The starting design is an 86-residue minibinder with three helices, set against a bacterial DUF4143 domain-containing protein. Every structure and binding effect described here is a computed prediction, and none has been measured.

The target sequence is MIGKSWEAMVVETLLRGFHSLGVALEYYHYRTSGGAEVDLVLEGKFGLVPIEIKYGQQVSLKDLRGIRDFIKERDCRLGFVISNDEHVRRYDEKLIGIPCGCL

The binder starts as QSFLLRVNVRIIAAALLLLEEDEDDDETEEEREERFQRYFRRIQRIFAKDDDGEDEAPAAYFSSSYARMAFRFIFDVLIAEDEKRQ

A model of the two together, with the target as the first chain:
Amino acid sequence: MIGKSWEAMVVETLLRGFHSLGVALEYYHYRTSGGAEVDLVLEGKFGLVPIEIKYGQQVSLKDLRGIRDFIKERDCRLGFVISNDEHVRRYDEKLIGIPCGCL
Amino acid sequence: QSFLLRVNVRIIAAALLLLEEDEDDDETEEEREERFQRYFRRIQRIFAKDDDGEDEAPAAYFSSSYARMAFRFIFDVLIAEDEKRQ
Repeated sequence: MIGKSWEAMVVETLLRGFHSLGVALEYYHYRTSGGAEVDLVLEGKFGLVPIEIKYGQQVSLKDLRGIRDFIKERDCRLGFVISNDEHVRRYDEKLIGIPCGCL
Repeated sequence: QSFLLRVNVRIIAAALLLLEEDEDDDETEEEREERFQRYFRRIQRIFAKDDDGEDEAPAAYFSSSYARMAFRFIFDVLIAEDEKRQ
């Protein structure tokens, strides 16, 4: 599954980068019994920052339900969506889309 | 491997460091400027860690229109959240 391999590569690259920059954090994958999912959650002095990683240029509101619910339930201050989109954009009040540029 | 992904690592790291800043409910305009200055100094240190010559891209990061736009979006979100919490 190309999308899952790509997503794993992005996660690995992010985590390696945070480590090399000296950002102190823990991380995990979030999943509920109801199937809600957030690909990557960062935890540290900054609180909880969820990151959704989507293969493709178009990210629908349906794709973002899990991360939006997480932000609301945990009162996160910021979350990110990383995709093959070409531009930085705002998907929601606290949710910023950032282009990956990978493939 | 991607230049943008490496730039995005720094953008996200900068946001994480900004989120580590404590909020001060009685913060004056002058104190807010001092908080921004501490934030920028921390960001400068993050970029200085790439002096070891791993990649040419991060040193040019703040001059790119992409990076400036991404920082603007992130700063605007965080500033708006601080104002709402008053």

The binder's first helix lies across a hydrophobic target surface that includes L14, F18, F46 and C100. Its third helix covers the target's V88 and I96, then ends beside the target's charged D75, R77, E93 and K94. The middle helix makes little contact. Each step mutates the baseline, meaning the best binder so far.

Would you keep or drop a variant with V to I at position 9, L to I at position 19 and E to D at position 81? Keep it; predicted binding improves, and it becomes the baseline. In the first helix, the larger I9 adds the target's T13 to its contacts with L14, G17 and F18, while I19 holds the target's F46 and R77 but loses L78. In the third, E81 sat near the target's like-charged E93, whereas the shorter D81 forms salt bridges with the target's R77 and K94. That pairing plausibly helps, though the three mutations are not separated.

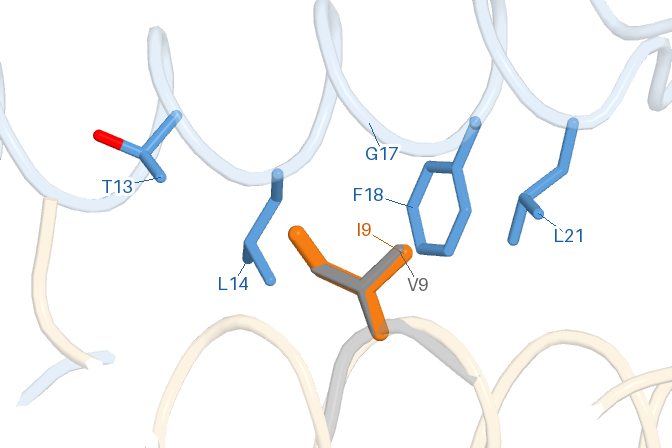
V to I at position 9, with the old side chain gray, the new one orange, and the target's T13, L14, G17, F18 and L21 blue. Each close-up shows one of several predicted models, with close polar atoms joined by dashes; the description keeps to bonds found in a majority of the models.

Is combining Q to L at position 1, L to M at position 4, R to K at position 10 and I to P at position 12 an upgrade? No, it is a large predicted downgrade, with no reliable placement on the target. Proline is the likeliest suspect: it disrupts helices, and it replaces a side chain nestled against the target's F18 and F80.

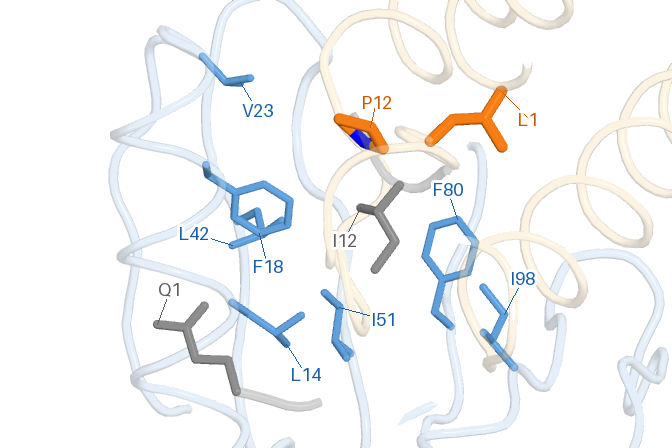
I to P at position 12 and Q to L at position 1, overlaid on the earlier pose with the target's L14, F18, F80 and I98.

Do Q to Y at position 1, I to L at position 9, E to W at position 20 and M to I at position 69 reduce affinity? Yes, predicted affinity falls sharply, and the binding pose becomes uncertain. Leucine branches differently and may fit poorly where I9 meets the target's L14 and F18. Tryptophan may also be too bulky beside the target's K45 and F46.

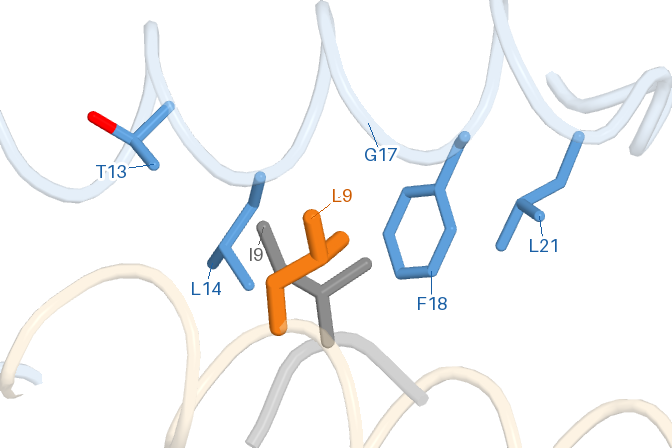
I to L at position 9, beside the target's T13, L14, G17 and F18.

What happens to binding with S to N at position 2, A to R at position 70 and F to A at position 73? It is predicted to be greatly reduced, with no dependable pose. In the third helix, A70 and F73 both rested on the target's V88, and F73 also reached R89 and I96. A long arginine could crowd this spot, while alanine offers little to replace the lost ring.

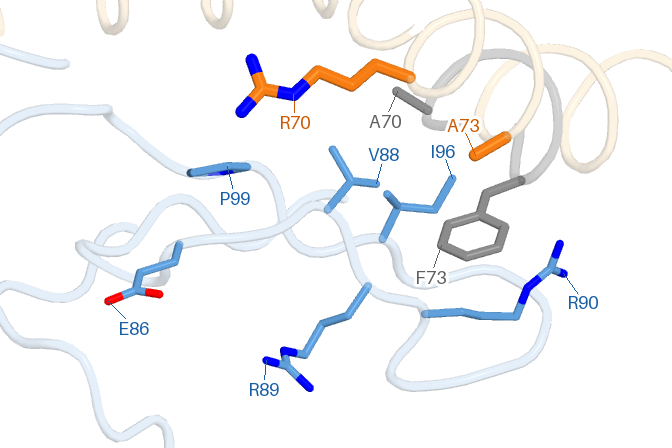
F to A at position 73 and A to R at position 70, near the target's V88, R89, R90 and I96.

Are L to E at position 4 and D to I at position 82 expected to increase affinity? No, a decrease is expected. L4 lay against the target's G101, but E4 only grazes C102. At the far end of the interface, I82 cannot make the salt bridge that D82 had with the target's R77. Either loss could account for the decline.

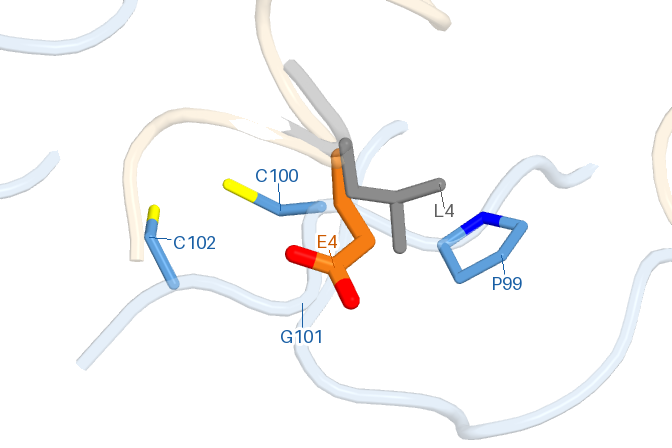
L to E at position 4, beside the target's P99, C100, G101 and C102.

Does E to A at position 20 make a stronger binder, a weaker one, or no change? Essentially no change is predicted, so the baseline stays. Alanine touches the target's K45 and F46 just as glutamate did, which suggests that the acid contributes little here.

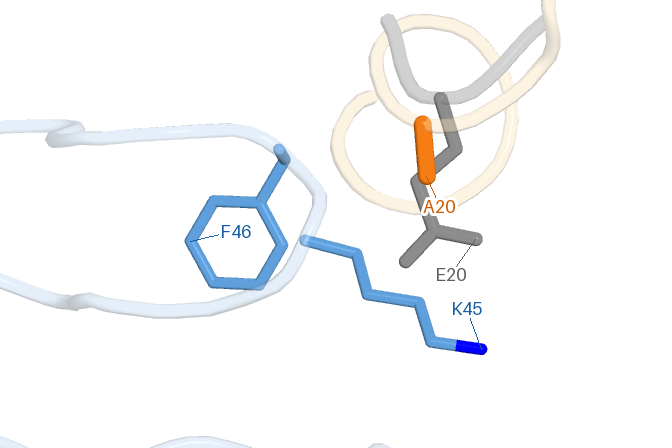
E to A at position 20, beside the target's K45 and F46.

Would you keep or drop L to A at position 16, K to I at position 49 and F to A at position 73? Drop them; predicted binding suffers badly, and no convincing pose emerges. L16 filled space against the target's F46 and V49, and F73 covered its V88, so both main helices lose hydrophobic bulk together. Isoleucine also cannot supply the hydrogen bond from the loop residue K49 to the backbone of the target's L21.

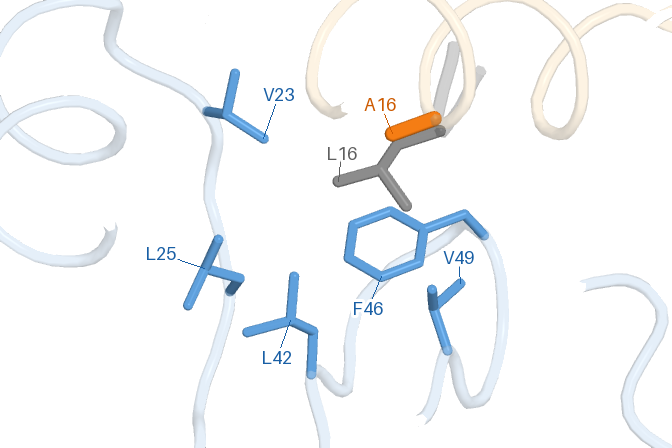
L to A at position 16, near the target's L42, F46 and V49.

Is L to M at position 5 with E to A at position 20 an upgrade? No, the prediction is a sideways move, and neither is adopted here. The flexible M5 keeps the target's C100 while trading T13 and C102 for L14 and L103. A20 again preserves glutamate's contacts.

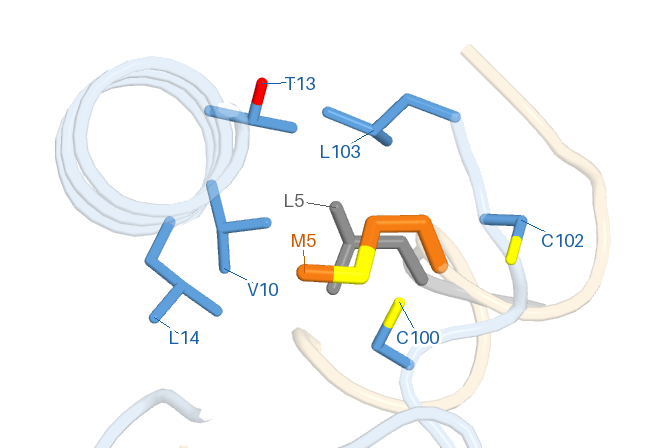
L to M at position 5, among the target's T13, L14, C100, C102 and L103.

Do L to A at position 78 and D to N at position 81 reduce affinity? Yes, modelled affinity decreases. The binder's A78 retains a backbone hydrogen bond to the target's R77 but no longer lies against it. N81 resembles aspartate without the charge, and it loses the salt bridges to the target's R77 and K94. The binder's F73 also parts from the target's R89 and I96, suggesting a looser third helix.

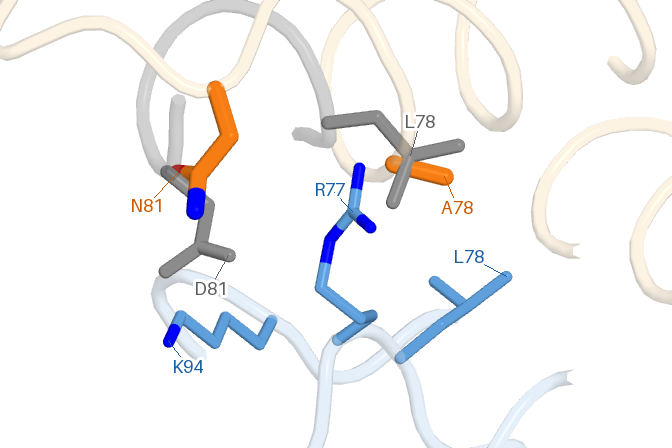
D to N at position 81 and L to A at position 78, by the target's R77, L78 and K94.

What does L to M at position 5 do to binding on its own? It enhances predicted binding and joins the baseline. M5 again leaves the target's T13 and C102 for L14 while holding C100, so its longer reach may suit this hydrophobic patch. The contacts do not explain why no gain appeared when it was paired with A20.

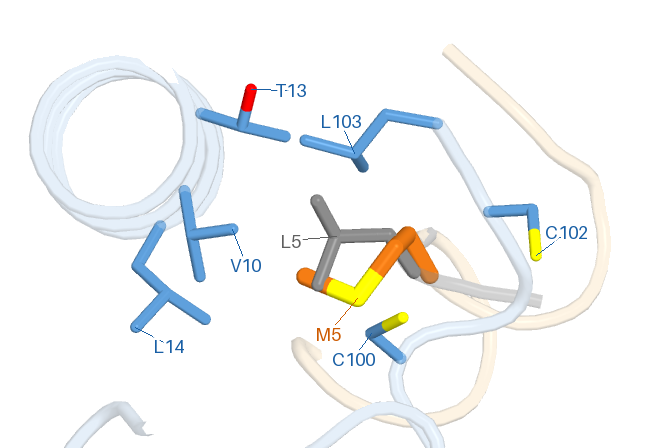
L to M at position 5, near the target's V10, T13, L14 and C100.

Are R to V at position 10 and M to Q at position 69 expected to increase affinity? Yes, an increase is expected, and both are carried forward. Q69 settles against the target's V88, where M69 had no lasting contact, although the binder's Y66 leaves that residue. V10 only brushes the target's L21, on which R10 had rested, and the binder's I46 and K49 lose L21 too. These contacts give no clear reason for the gain.

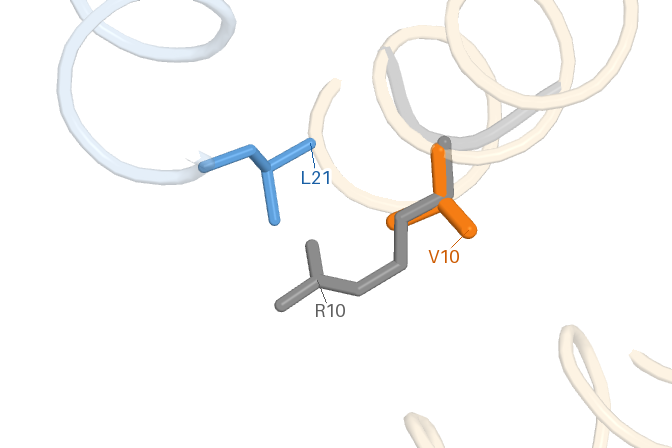
R to V at position 10, beside the target's L21.

Do I to L at position 9, L to R at position 16, I to H at position 19 and K to Q at position 84 give a stronger binder, a weaker one, or no change? A much weaker one is predicted, without a credible pose. L16 and I19 flanked the target's F46, so charged and polar replacements probably clash with that greasy surface. Q84 also removes the charge that paired with the target's E93. L9 has now featured in two poor variants, but never alone.

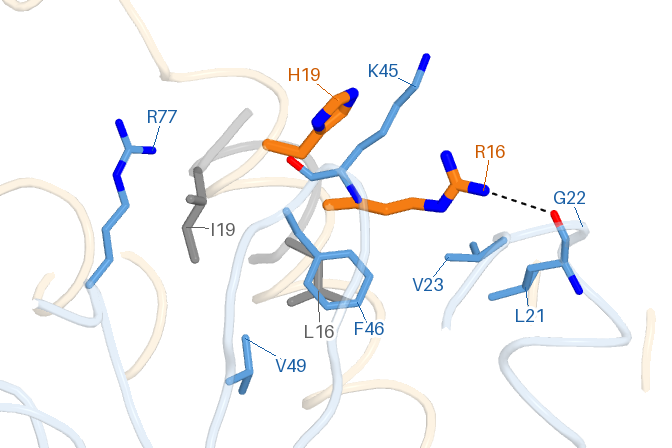
L to R at position 16 and I to H at position 19, near the target's F46, V49 and R77.

Would you keep or drop F to Y at position 3, E to A at position 20, Y to R at position 61 and F to E at position 73? Keep them; predicted binding improves, giving a new baseline. Positions 3 and 61 have no persistent target contact before or after, and A20 keeps glutamate's partners. E73 still leans on the target's V88 and, in place of touching R89, forms a salt bridge with R90. This is the likeliest source of the gain, though it is not isolated. Position 73 evidently can do without a ring, perhaps because glutamate offers reach and charge that alanine lacks.

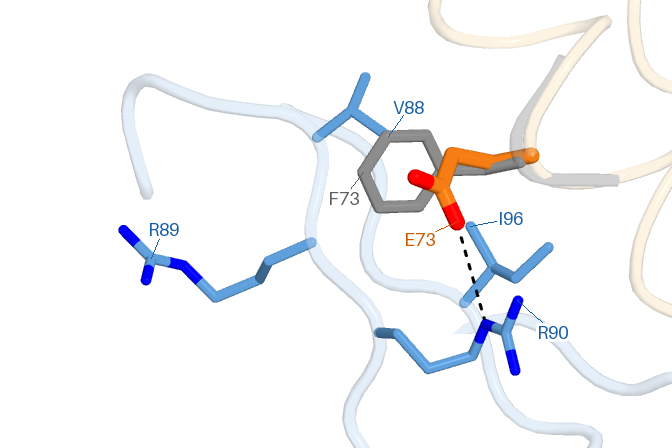
F to E at position 73, beside the target's V88, R89, R90 and I96.

Is A to W at position 20 with R to N at position 85 an upgrade? No, it is a steep predicted downgrade. W20 meets the same target residues as alanine, K45 and F46, so its bulk wins no new partners. At the end of the third helix, N85 loses the salt bridge to the target's D75. That bridge may be worth having even though it puts R85 near the target's positive R77 and K94.

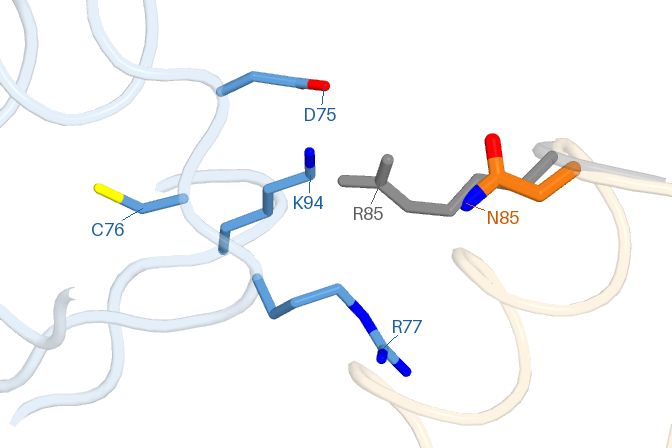
R to N at position 85, near the target's D75, R77 and K94.

Do L to R at position 17, Q to R at position 37 and Q to V at position 44 reduce affinity? Yes, computed affinity goes down. None of these first- and middle-helix positions touches the target consistently, before or after. Elsewhere, the binder's I43 and F47 gain the target's L21, while the binder's L78 loses its backbone hydrogen bond to the target's R77. The effect is probably indirect.

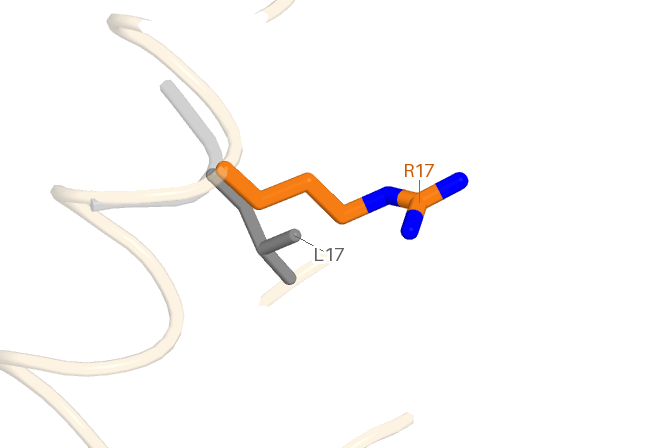
L to R at position 17, with no target residue close enough to draw.

How does binding respond to L to R at position 17 with P to R at position 58? It is predicted to be about unaltered, and the baseline stays. Both positions, one helical and one in a loop, remain clear of the target. R17 is tolerated here, which hints that the previous decline involved the middle-helix mutations.

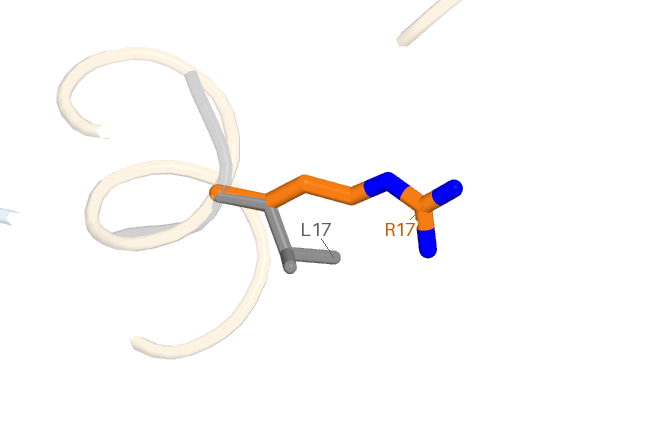
L to R at position 17, shown without target residues because none is nearby.

Are M to D at position 5, L to F at position 16 and Y to W at position 66 expected to increase affinity? No, a large decrease is expected, and the binder shifts on the target. The charged D5 gives up the target's L14 and C100. F16 moves from the target's F46 and V49 to L21 and V23, while W66 only skims the target's V88 and P99, which Y66 had covered. Larger rings seem to offer no better fit, though the aspartate could be responsible.

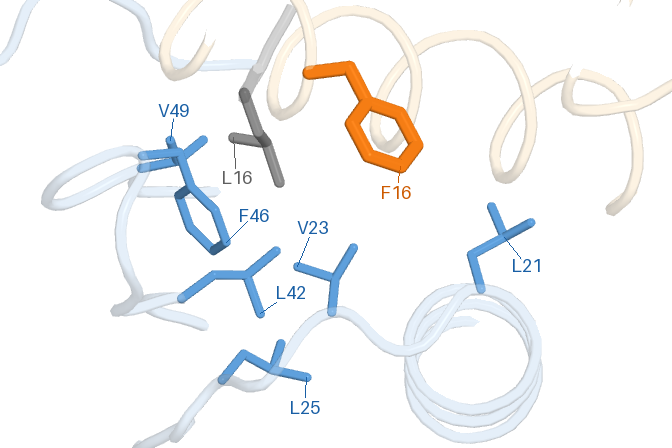
L to F at position 16, among the target's L21, V23, F46 and V49.

Do I to F at position 19, V to A at position 77 and R to K at position 85 yield a stronger binder, a weaker one, or no change? The prediction is a far weaker binder. F19 stays on the target's F46 and reaches V49, but A77 hardly meets the target's L78, R90 and I96, against which V77 sat snugly. K85 loses the bridge to the target's D75 despite keeping its charge, and D81 loses its bridge to the target's R77. The damage seems concentrated along the third helix.

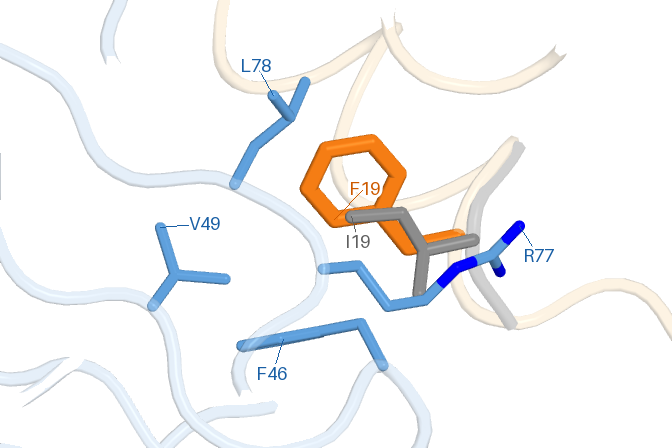
I to F at position 19, beside the target's F46, V49, R77 and L78.

Would you keep or drop M to V at position 5, N to D at position 8, V to R at position 10 and D to S at position 81? Drop them; predicted binding suffers heavily. The shorter V5 touches the target's T13 instead of L14, D8 switches its hydrogen bond from the target's P99 backbone to that of C100, and R10 only brushes the target's L21, as valine did. S81 loses the salt bridges to the target's R77 and K94, and R85 loses its link to the target's D75. As with N81, removing the acid accompanies a decline, although other mutations could share the blame.

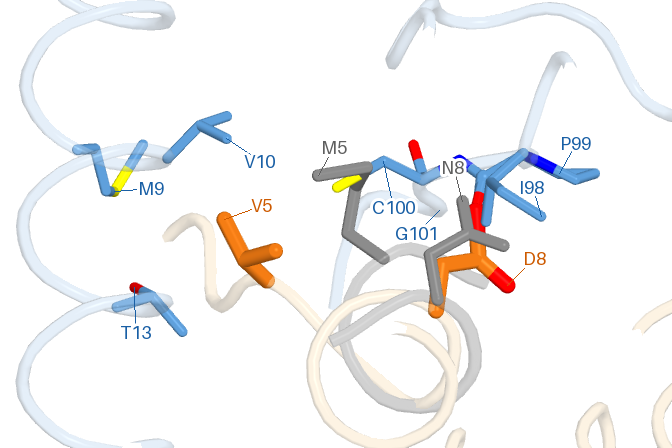
M to V at position 5 and N to D at position 8, with the old binder overlaid on the new pose near the target's T13, I98, P99 and C100.

The best design is the baseline reached when E73 arrived. It is predicted to bind far better than the start, with a confidently modelled interface, and it carries Y3, M5, I9, V10, I19, A20, R61, Q69, E73 and D81.

Its sequence is QSYLMRVNIVIIAAALLLIAEDEDDDETEEEREERFQRYFRRIQRIFAKDDDGEDEAPAARFSSSYARQAFREIFDVLIADDEKRQ

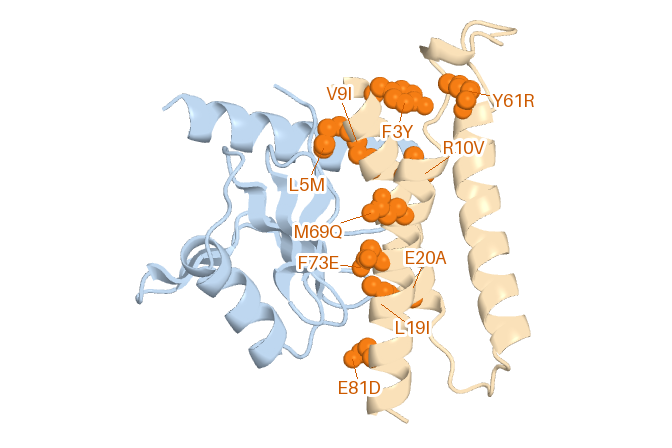
The final complex, with the target pale blue, the binder pale orange, and side chains that differ from the start as orange spheres.

Along the binder's first helix, the predictions favor medium-sized hydrophobic side chains: M5, I9 and I12 over the target's L14, F18, F80 and C100, then L16 and I19 around its F46. N8 adds a hydrogen bond to the target's P99 backbone, and alanine is enough at position 20.

On the third helix, they favor Y66, I74, V77 and L78 for packing, with charges matched to the target around them. That means acids at position 73 for the target's R90, at 81 for its R77 and K94, and at 82 for its R77, along with lysine at 84 for its E93 and arginine at 85 for its D75.

The predictions disfavor variants that put proline in the first helix, charge at positions 4, 5 or 16, or tryptophan at 20, as well as those that trim interface hydrophobics to alanine or break the salt bridges. Most of these mutations were tried in groups, so the overall pattern is firmer than the verdict on any one residue.